Scientist: The target is the DNA-directed RNA polymerase specialized sigma subunit, a sigma24-like protein: MSLETEFLQQIEKHKGVIFKISKMYMDNKNDQEDLFQEIIYQAWKSYPSFQGKSLFSTWLYRVALNTSIVFLRSDKKKINTSDIELSTINKRVENNDVEQQQLELMYKAIQKLGAIDKALIFYYLEDYSGKEIAAQMGITEVNVRVKLTRAKQKLKTLINELITQQ

The starting antibody Fv, numbered sequentially along each chain, is: VH: QVQLVQSGAEVKKPGSSVKVSCKASGYTFDDYRISWVRQAPGQGLEYLGIINPFFDRINYNEKFKGRVTITADKSTSTAYMELSSLRSEDTAVYYCARGDYLYFPYYGGLDVWGQGTMVTVSS VL: DVVMTQSPLSLPVTLGQPASISCRSSQSLVDDKGFTQLYWFQQRPGQSPRRLIYKVSNRDSGVPDRFSGSGSGTDFTLKISRVEAEDVGVYYCMQGVQFPYTFGQGTKLEIK

Predicted starting complex, target first:
Amino acid sequence: MSLETEFLQQIEKHKGVIFKISKMYMDNKNDQEDLFQEIIYQAWKSYPSFQGKSLFSTWLYRVALNTSIVFLRSDKKKINTSDIELSTINKRVENNDVEQQQLELMYKAIQKLGAIDKALIFYYLEDYSGKEIAAQMGITEVNVRVKLTRAKQKLKTLINELITQQ
Amino acid sequence: QVQLVQSGAEVKKPGSSVKVSCKASGYTFDDYRISWVRQAPGQGLEYLGIINPFFDRINYNEKFKGRVTITADKSTSTAYMELSSLRSEDTAVYYCARGDYLYFPYYGGLDVWGQGTMVTVSS
Amino acid sequence: DVVMTQSPLSLPVTLGQPASISCRSSQSLVDDKGFTQLYWFQQRPGQSPRRLIYKVSNRDSGVPDRFSGSGSGTDFTLKISRVEAEDVGVYYCMQGVQFPYTFGQGTKLEIK
């Protein structure tokens, strides 16, 4: 099995999480698609040096979040507003589901957080322990606890603001 | 085997609409874009649009000025192209084709084509 | 839109002889990652198009090695080293750098 085939089999297993990260960092489908593909590109470039010392997912999440932070600061974004209008028209009616509406509000609120707070929230939602988050982000467990508590409160406030603005 | 199977030929009057289906099999539908390309009799190939079913993102060729609507149904692995306000110059074979692989667009698109759907627009 | 210009538009060839088709783009086909987005398709009479070559020179699976692609920037060539009867059809180049992706006019290859 080629290195490329091996990599793509792993990516296919984790595409949902890569999509989730792209949606947390970008607020429109064009930028989300661009970030999704950039994450895979950066992960592929790094894959020959991945030594299997951690789960593929743990390694991938670090690559994805680092790529997303860089991407957010970059001028590489492209926007095509005409295509966004047409894709909105073609949305499936299921988007009226209460659970789907709550999920979209959560993403909108997360998108307003700073880049590091987004990463903290991601790891929290993926059930990483404070110790694991500290290792992944290179900060102390105490700093994780303080920063995560603040990020969660900020997220709660943003969700409430979005609800009242409906 | 990777396969795209299109709906059958249609004869339409000017001013009406046509909707062509494209059923995909043999691969994960959400992992590839789907393109729509047409060919008028004795003419070359012309792009209509492309859909990314995973992101639900669509690009249309502006030449068609909102007459084209492209959709996808992930549950049936089927893409659709609808062309409205038909004119005689819309007489063509309409193809769907598999576009870029989302994880490695590096391989490019249009590697698998449907059999084509002849649409004839006549009075 | 990027204009793709093929020459010749008609190409009569004797069996067993080489054939060469030129494709020129109105702008560079190199994307932001350094890849050149130039593709070649074959359409046999009565059939759907078939991709022969992606990204200038990469043959698809099942395409005979007598087909080769070359070029860079804006100038590209498809070569058939020894034309066979099954090669009759129309050949198209396509750019994949800027949507809408665009095709050349086509080159009709015929056996003399």
């Amino acid at each position: 099995m080629s290195l490329e085939t091996e990599f793509l089999q792993q990516i296919e297993k984790h595409k949902g999480v890569i999509f989730k990260i792209s949606k947390m960092y970008m607020d429109n489908k064009n930028d989300q698609e661009d970030l999704f593909q950039e994450i895979i590109y950066q992960a592929w470039k790094s894959y020959p040096s991945f030594q299997g010392k951690s789960l593929f997912s743990t390694w991938l999440y670090r690559v994805a979040l680092n790529t997303s932070i860089v991407f957010l600061r970059s001028d590489k974004k492209k926007i095509n507003t005409s295509d966004i209008e047409l894709s909105t028209i073609n949305k499936r009616v299921e988007n009226n589901d209460v659970e789907q509406q709550q999920l979209e509000l959560m993403y909108k609120a997360i998108q307003k957080l700073g880049a590091i707070d987004k990463a903290l929230i991601f790891y929290y939602l993926e059930d990483y322990s404070g110790k694991e988050i500290a290792a992944q982000m290179g900060i102390t467990e105490v700093n994780v606890r303080v920063k995560l508590t603040r990020a969660k409160q900020k997220l709660k406030t943003l969700i409430n603001e979005l609800i009242t603005q409906q | 085997q990777v396969q795209l199977v299109q709906s059958g030929a249609e004869v339409k009057k000017p001013g009406s609409s046509v909707k062509v289906s494209c059923k995909a099999s043999g691969y994960t539908f959400d992992d590839y874009r789907i393109s729509w390309v047409r060919q008028a009799p004795g003419q070359g190939l012309e792009y209509l649009g492309i859909i990314n079913p995973f992101f639900d993102r669509i690009n249309y060729n502006e030449k068609f000025k909102g007459r084209v609507t492209i959709t996808a149904d992930k549950s049936t692995s089927t893409a659709y192209m609808e062309l409205s306000s038909l004119r005689s110059e819309d007489t063509a074979v309409y193809y769907c084709a598999r576009g870029d692989y989302l994880y490695f667009p590096y391989y490019g698109g249009l590697d698998v084509w449907g059999q084509g759907t002849m649409v004839t627009v006549s009075s | 839109d990027v204009v793709m210009t093929q020459s010749p538009l008609s190409l009569p060839v004797t069996l067993g002889q080489p054939a060469s088709i030129s494709c020129r783009s109105s702008q560079s086909l190199v994307d932001d990652k350094g890849f050149t987005q130039l593709y070649w398709f074959q359409q046999r009479p009565g059939q759907s198009p078939r991709r022969l070559i992606y990204k200038v020179s990469n043959r698809d699976s099942g395409v005979p090695d007598r087909f080769s692609g070359s070029g860079s920037g804006t100038d590209f060539t498809l070569k058939i080293s020894r034309v066979e009867a099954e090669d009759v059809g129309v050949y198209y180049c396509m750019q994949g750098v800027q949507f809408p992706y665009t095709f050349g006019q086509g080159t009709k290859l015929e056996i003399k």

Colleague: All structures and binding changes here are computed by a model, not measured.

Scientist: The first mutant has serine in place of VH Asp31 and glycine in place of VH Asp100. The starting design has no reliable pose to show their contacts. Is the mutant a stronger binder?

Colleague: Yes, far stronger in the prediction, and it becomes the running best. VH Ser31 grazes target Glu12 and Lys15, while VH Gly100 makes no lasting contact. Less negative charge or a more flexible CDR-H3 may help, but neither edit can take sole credit.

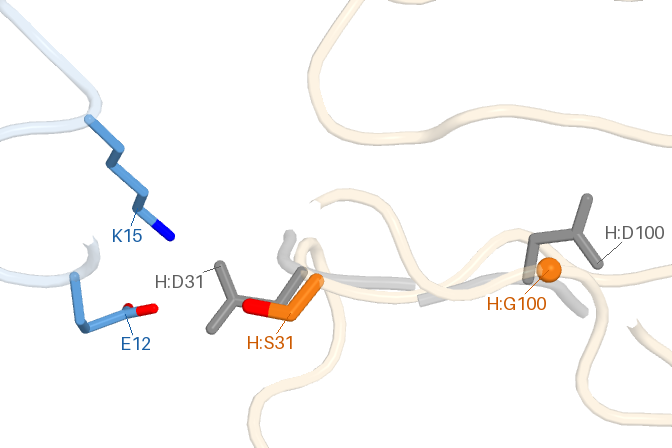
Serine replaces VH Asp31 and glycine VH Asp100, with old side chains gray, new ones orange, and target Glu12 and Lys15 blue. In every panel, a dashed line is a polar contact in that particular model; some don't hold up in repeat predictions, and the text doesn't count them.

Scientist: Take histidine in place of VH Asn52 and valine in place of VH Tyr103, neither currently in steady contact. Should this mutant keep, gain or lose binding?

Colleague: It is predicted to keep it, so the running best stands. The pose shifts and VH Val103 meets target Phe36 and Gln37, without net benefit. VH His52 stays unengaged.

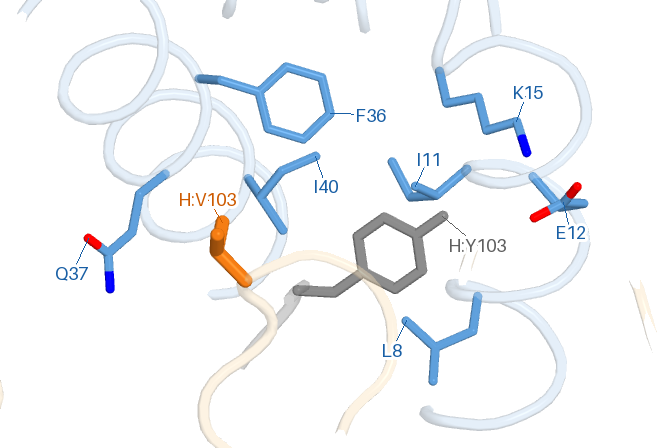
Valine replaces VH Tyr103, shown with target Phe36, Gln37 and Ile40.

Scientist: VH Arg57 hydrogen-bonds to target Asn30 and forms a salt bridge with Glu33. Is asparagine in its place neutral?

Colleague: No, it is predicted to be beneficial and is carried forward. VH Asn57 lies against target Lys29 and hydrogen-bonds to Asn30 and Glu33. VH Asn52 now reaches target Glu33 and VH Asn59 bonds to target Asn30, though VL Phe35 loses target Tyr41. The shorter side chain may let CDR-H2 settle closer.

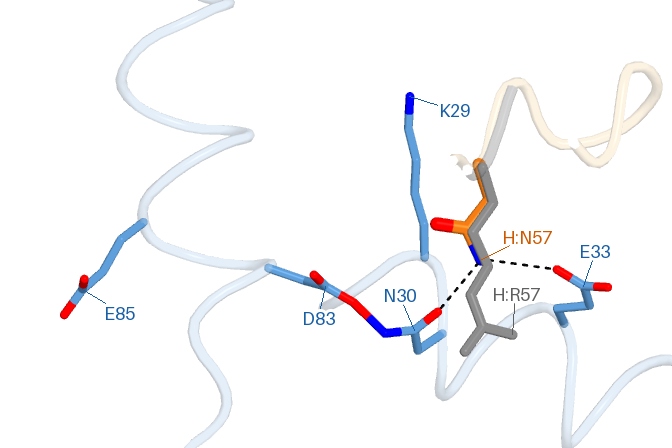
Asparagine replaces VH Arg57, shown with target Lys29, Asn30 and Glu33.

Scientist: With glutamine in place of VH Asn57, which holds target Lys29, Asn30 and Glu33, is binding stronger than in the running best?

Colleague: No, it is predicted to be far weaker, with no reliable pose. The amide is retained, so the extra methylene probably spoils a close fit.

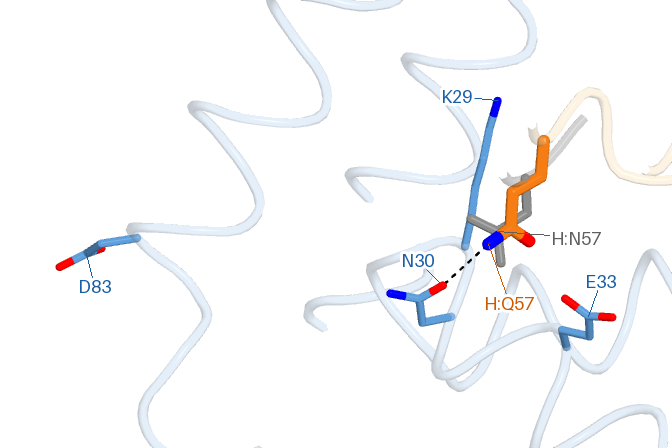
Glutamine replaces VH Asn57, shown with target Lys29, Asn30 and Glu33.

Scientist: Consider tryptophan in place of VH Asp56, which has a backbone hydrogen bond with target Lys29, and valine in place of VH Phe104, which touches target Glu4, Phe7, Leu8, Ile40 and Trp44. What is expected of binding?

Colleague: A large predicted loss, and no dependable pose. Valine may underfill that mostly hydrophobic patch, or tryptophan may crowd CDR-H2.

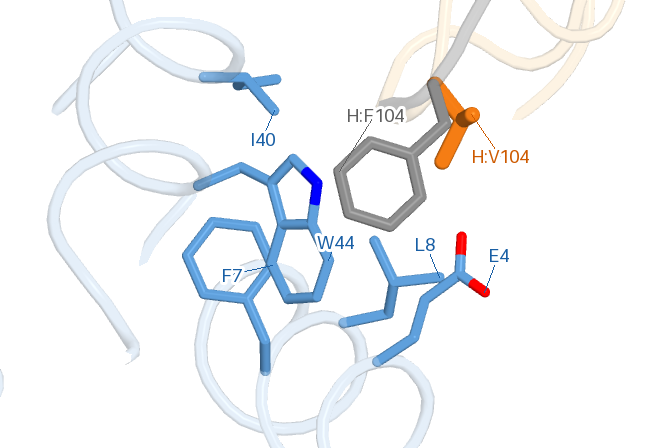
Valine replaces VH Phe104, shown with target Phe7, Leu8, Ile40 and Trp44.

Scientist: VH Arg33 pairs with target Glu33, and VH Phe54 rests on target Lys15, Phe19 and Phe36. Are lysine and tyrosine in their respective places neutral?

Colleague: Yes, neutral as modelled, and they are not kept. Both preserve those contacts, plausibly because the charge and ring survive. VH Tyr103 adds a hydrogen bond to target Lys15.

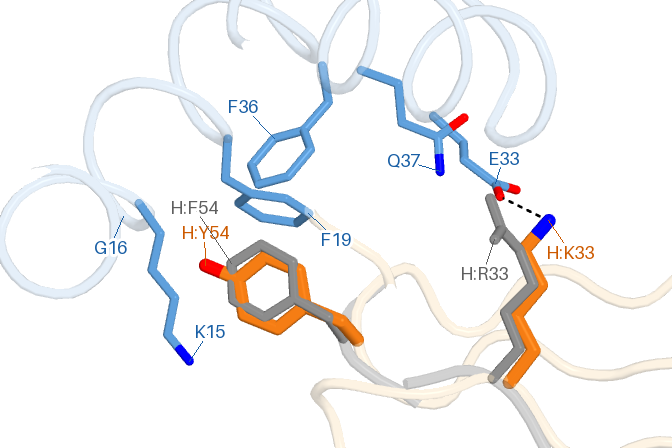
Lysine replaces VH Arg33 and tyrosine VH Phe54, shown with target Lys15, Phe19, Glu33 and Phe36.

Scientist: VH Phe55 sits against target Phe19, Gln32, Glu33 and Phe36. Does tyrosine in its place bind more strongly than the running best?

Colleague: No, predicted binding is equivalent, so phenylalanine stays. Tyrosine keeps the packing and hydrogen-bonds to target Ser22, but VH Asn59 loses its bond to target Asn30, perhaps cancelling the gain.

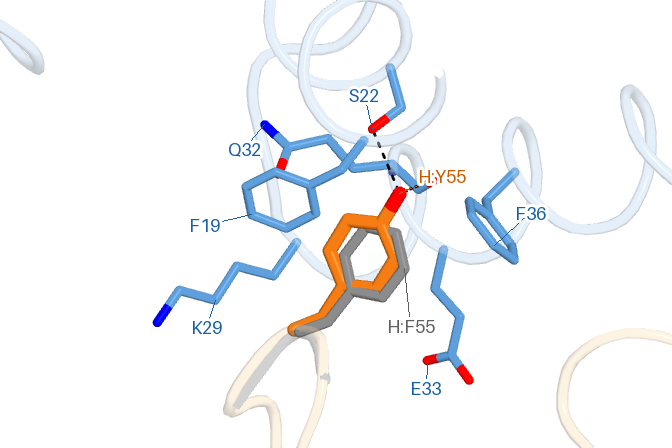
Tyrosine replaces VH Phe55, shown with target Phe19, Ser22 and Phe36.

Scientist: Now take tyrosine in place of VH Phe54 and serine in place of VH Phe55, where both rings touch target Phe19 and Phe36. Is binding likely to hold, rise or fall?

Colleague: It is predicted to fall sharply, leaving no trustworthy pose. Since VH Tyr54 is tolerated in another mutant, suspicion falls on the missing ring at VH position 55.

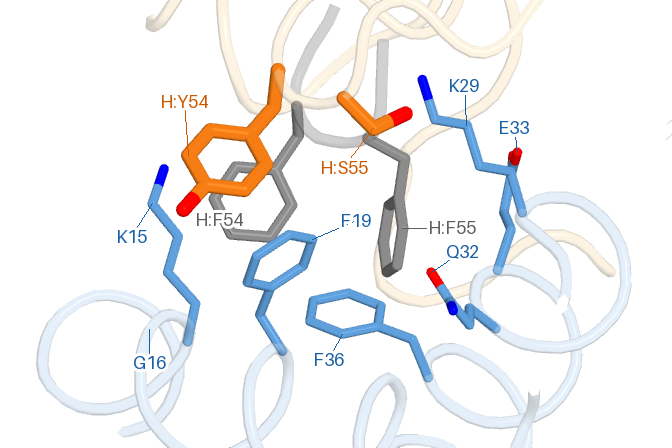
The mutant with VH Tyr54 and Ser55 is laid onto the earlier pose, with target Lys15, Phe19 and Phe36.

Scientist: Is tyrosine in place of VH Asn59, which hydrogen-bonds to target Asn30, a neutral edit?

Colleague: No, the model finds it detrimental. Tyrosine leans on target Asn30 without the hydrogen bond, suggesting that a small amide suits this polar spot better than a bulky ring.

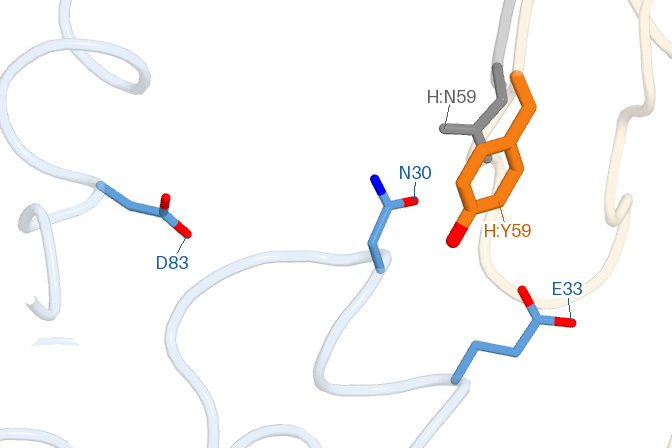
Tyrosine replaces VH Asn59, shown with target Asn30 and Glu33.

Scientist: Next come tryptophan in place of VL Phe35 and tyrosine in place of VL Gln37, neither now in steady contact. Is this mutant stronger than the running best?

Colleague: Yes, it is predicted to be stronger, and both edits are carried forward. VL Trp35 reaches target Tyr41, while VL Tyr37 has no lasting contact. The larger indole is a plausible cause, though an indirect contribution from the tyrosine remains possible.

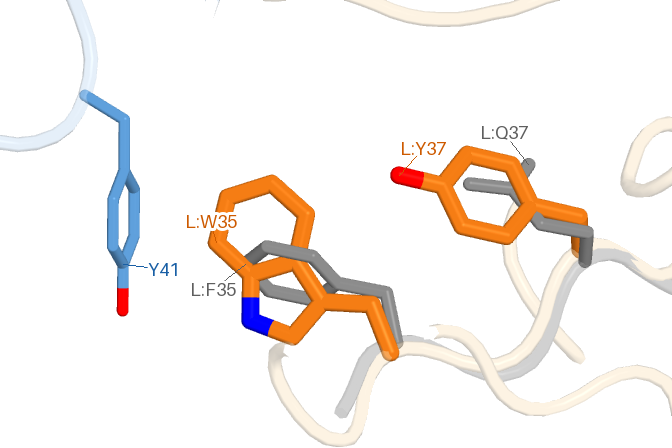
Tryptophan replaces VL Phe35 and tyrosine VL Gln37, shown with target Tyr41.

Scientist: VH Phe54 touches target Lys15, Phe19 and Phe36. VH Leu102 also touches target Phe36 and has a backbone hydrogen bond with Gln37. With tryptophan and glycine in their respective places, is binding kept, gained or lost?

Colleague: A large loss is predicted. The backbone bond survives, but both positions let go of target Phe36, and VH Tyr103 loses target Leu8. New hydrogen bonds from VH Ser31 and VH Tyr101 apparently cannot replace that hydrophobic packing.

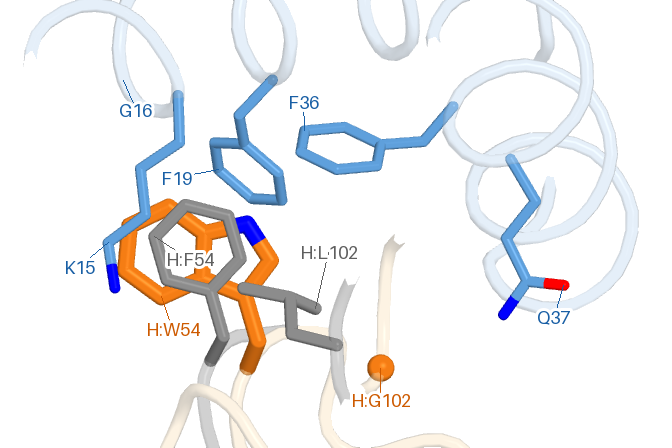
Tryptophan replaces VH Phe54 and glycine VH Leu102, shown with target Phe19, Phe36 and Gln37.

Scientist: VH Tyr103 now lies against target Leu8, Ile11, Lys15, Phe36 and Ile40 and hydrogen-bonds to Glu12. Is threonine in its place neutral, together with glutamine in place of the unengaged VH Tyr106?

Colleague: No, the pair is predicted to be highly detrimental. VH Thr103 only brushes target Leu8, and VH Gln106 skims target Glu4. Despite added contacts from VH Ser31 and VH Asn57, threonine probably leaves too much surface uncovered, although its effect is not isolated.

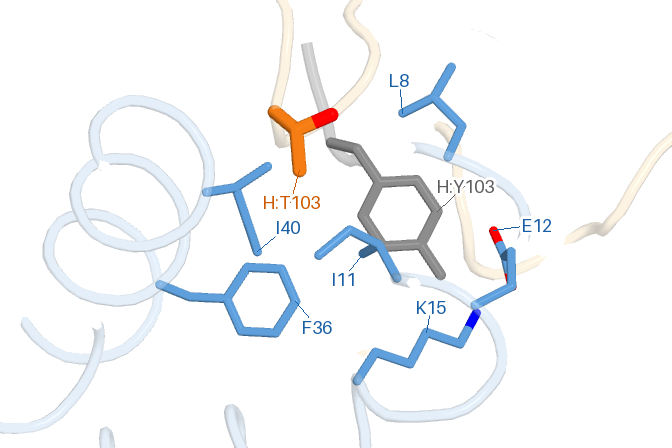
Threonine replaces VH Tyr103, shown with target Leu8, Glu12, Phe36 and Ile40.

Scientist: VH Asp56 has its backbone bond with target Lys29 and now a salt bridge to Arg92. VH Phe104 contacts target Glu4, Phe7, Leu8 and Trp44. Do glutamine and methionine in their respective places strengthen binding?

Colleague: No, computed binding is weaker. VH Met104 keeps the same partners, but VH Gln56 loses both bonds, and VL Trp35 loses target Tyr41. The missing charge may matter, as may the exchange of a rigid ring for a flexible chain.

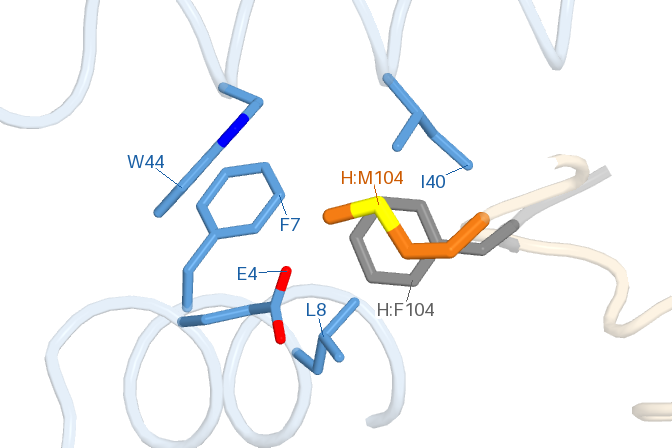
Methionine replaces VH Phe104, shown with target Glu4, Phe7, Leu8 and Trp44.

Scientist: What is expected from serine alone in place of VH Phe55, the ring against target Phe19, Gln32, Glu33 and Phe36?

Colleague: A predicted loss of binding. Serine retains only target Phe19 and the pose shifts. VH Asp56 loses its bond to target Lys29, and VH Leu102 leaves target Phe36. Target Glu12 gains a bond from VH Ser31 but comes near the like-charged VH Asp30. The ring seems to anchor the surrounding interface.

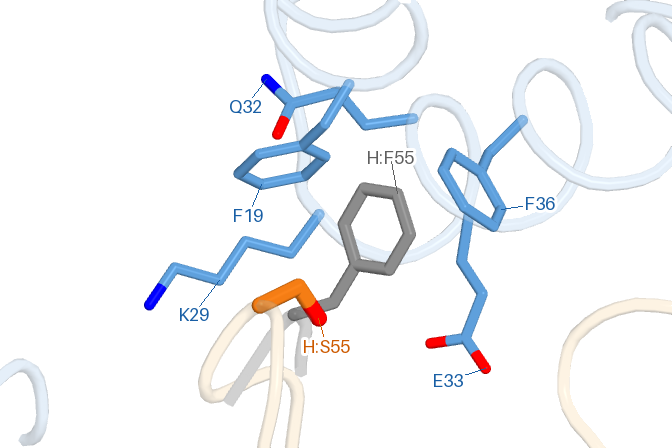
Serine replaces VH Phe55, shown with target Phe19, Gln32, Glu33 and Phe36.

Scientist: Is it neutral to put aspartate in place of VH Phe54 and asparagine in place of VH Phe55, the pair covering target Phe19 and Phe36?

Colleague: No, it is severely detrimental in the prediction. The antibody adopts a different pose, with VH Asp54 hydrogen-bonded to target Thr88 and VH Asn55 lacking a steady partner. Small polar groups presumably cannot hold the aromatic patch.

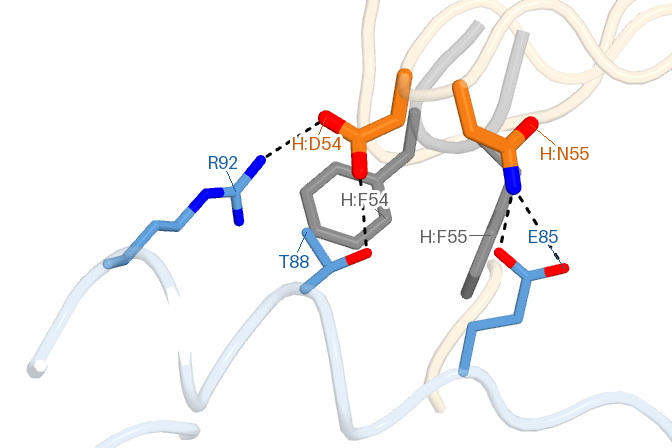
Aspartate replaces VH Phe54 and asparagine VH Phe55, with the old binder laid onto the new pose beside target Glu85, Thr88 and Arg92.

Scientist: Which design is best overall?

Colleague: The one with VH Ser31, Asn57 and Gly100, plus VL Trp35 and Tyr37. It is predicted to bind far better than the start, with moderate confidence in its interface: VH: QVQLVQSGAEVKKPGSSVKVSCKASGYTFDSYRISWVRQAPGQGLEYLGIINPFFDNINYNEKFKGRVTITADKSTSTAYMELSSLRSEDTAVYYCARGGYLYFPYYGGLDVWGQGTMVTVSS VL: DVVMTQSPLSLPVTLGQPASISCRSSQSLVDDKGWTYLYWFQQRPGQSPRRLIYKVSNRDSGVPDRFSGSGSGTDFTLKISRVEAEDVGVYYCMQGVQFPYTFGQGTKLEIK

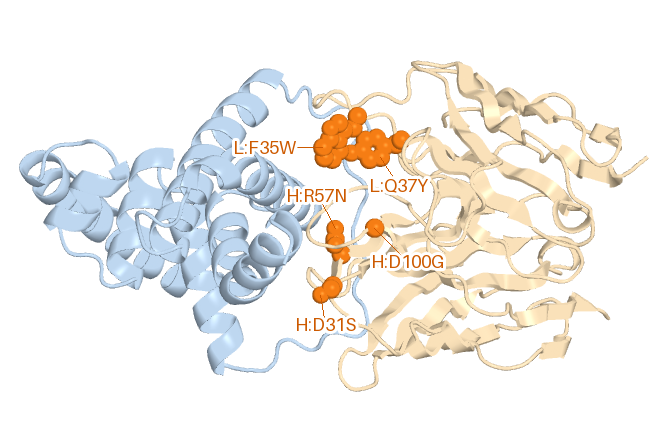
The final complex shows the target in pale blue, the binder in pale orange, and side chains differing from the start as orange spheres.

Scientist: What does this target want from a binder?

Colleague: The predictions favor hydrophobic cover for its helices. VH Phe54, Phe55 and Leu102 gather around target Phe36, with both rings also on target Phe19. VH Tyr103 spans target Leu8 and Ile40, VH Phe104 meets target Phe7 and Trp44, and VL Trp35 meets target Tyr41.

Around these, they favor short amides at VH positions 57 and 59, near target Asn30. The modelled interface also pairs opposite charges: VH Asp30, Arg33 and Asp56 with target Lys15, Glu33 and Arg92 respectively, and VL Lys33 with target Glu38.

Tyrosine appears tolerable at VH position 54 or 55. The predictions disfavor longer side chains at VH position 57, tyrosine at 59, aspartates at both 31 and 100, and mutants that shrink the central hydrophobic residues, even when new hydrogen bonds form elsewhere.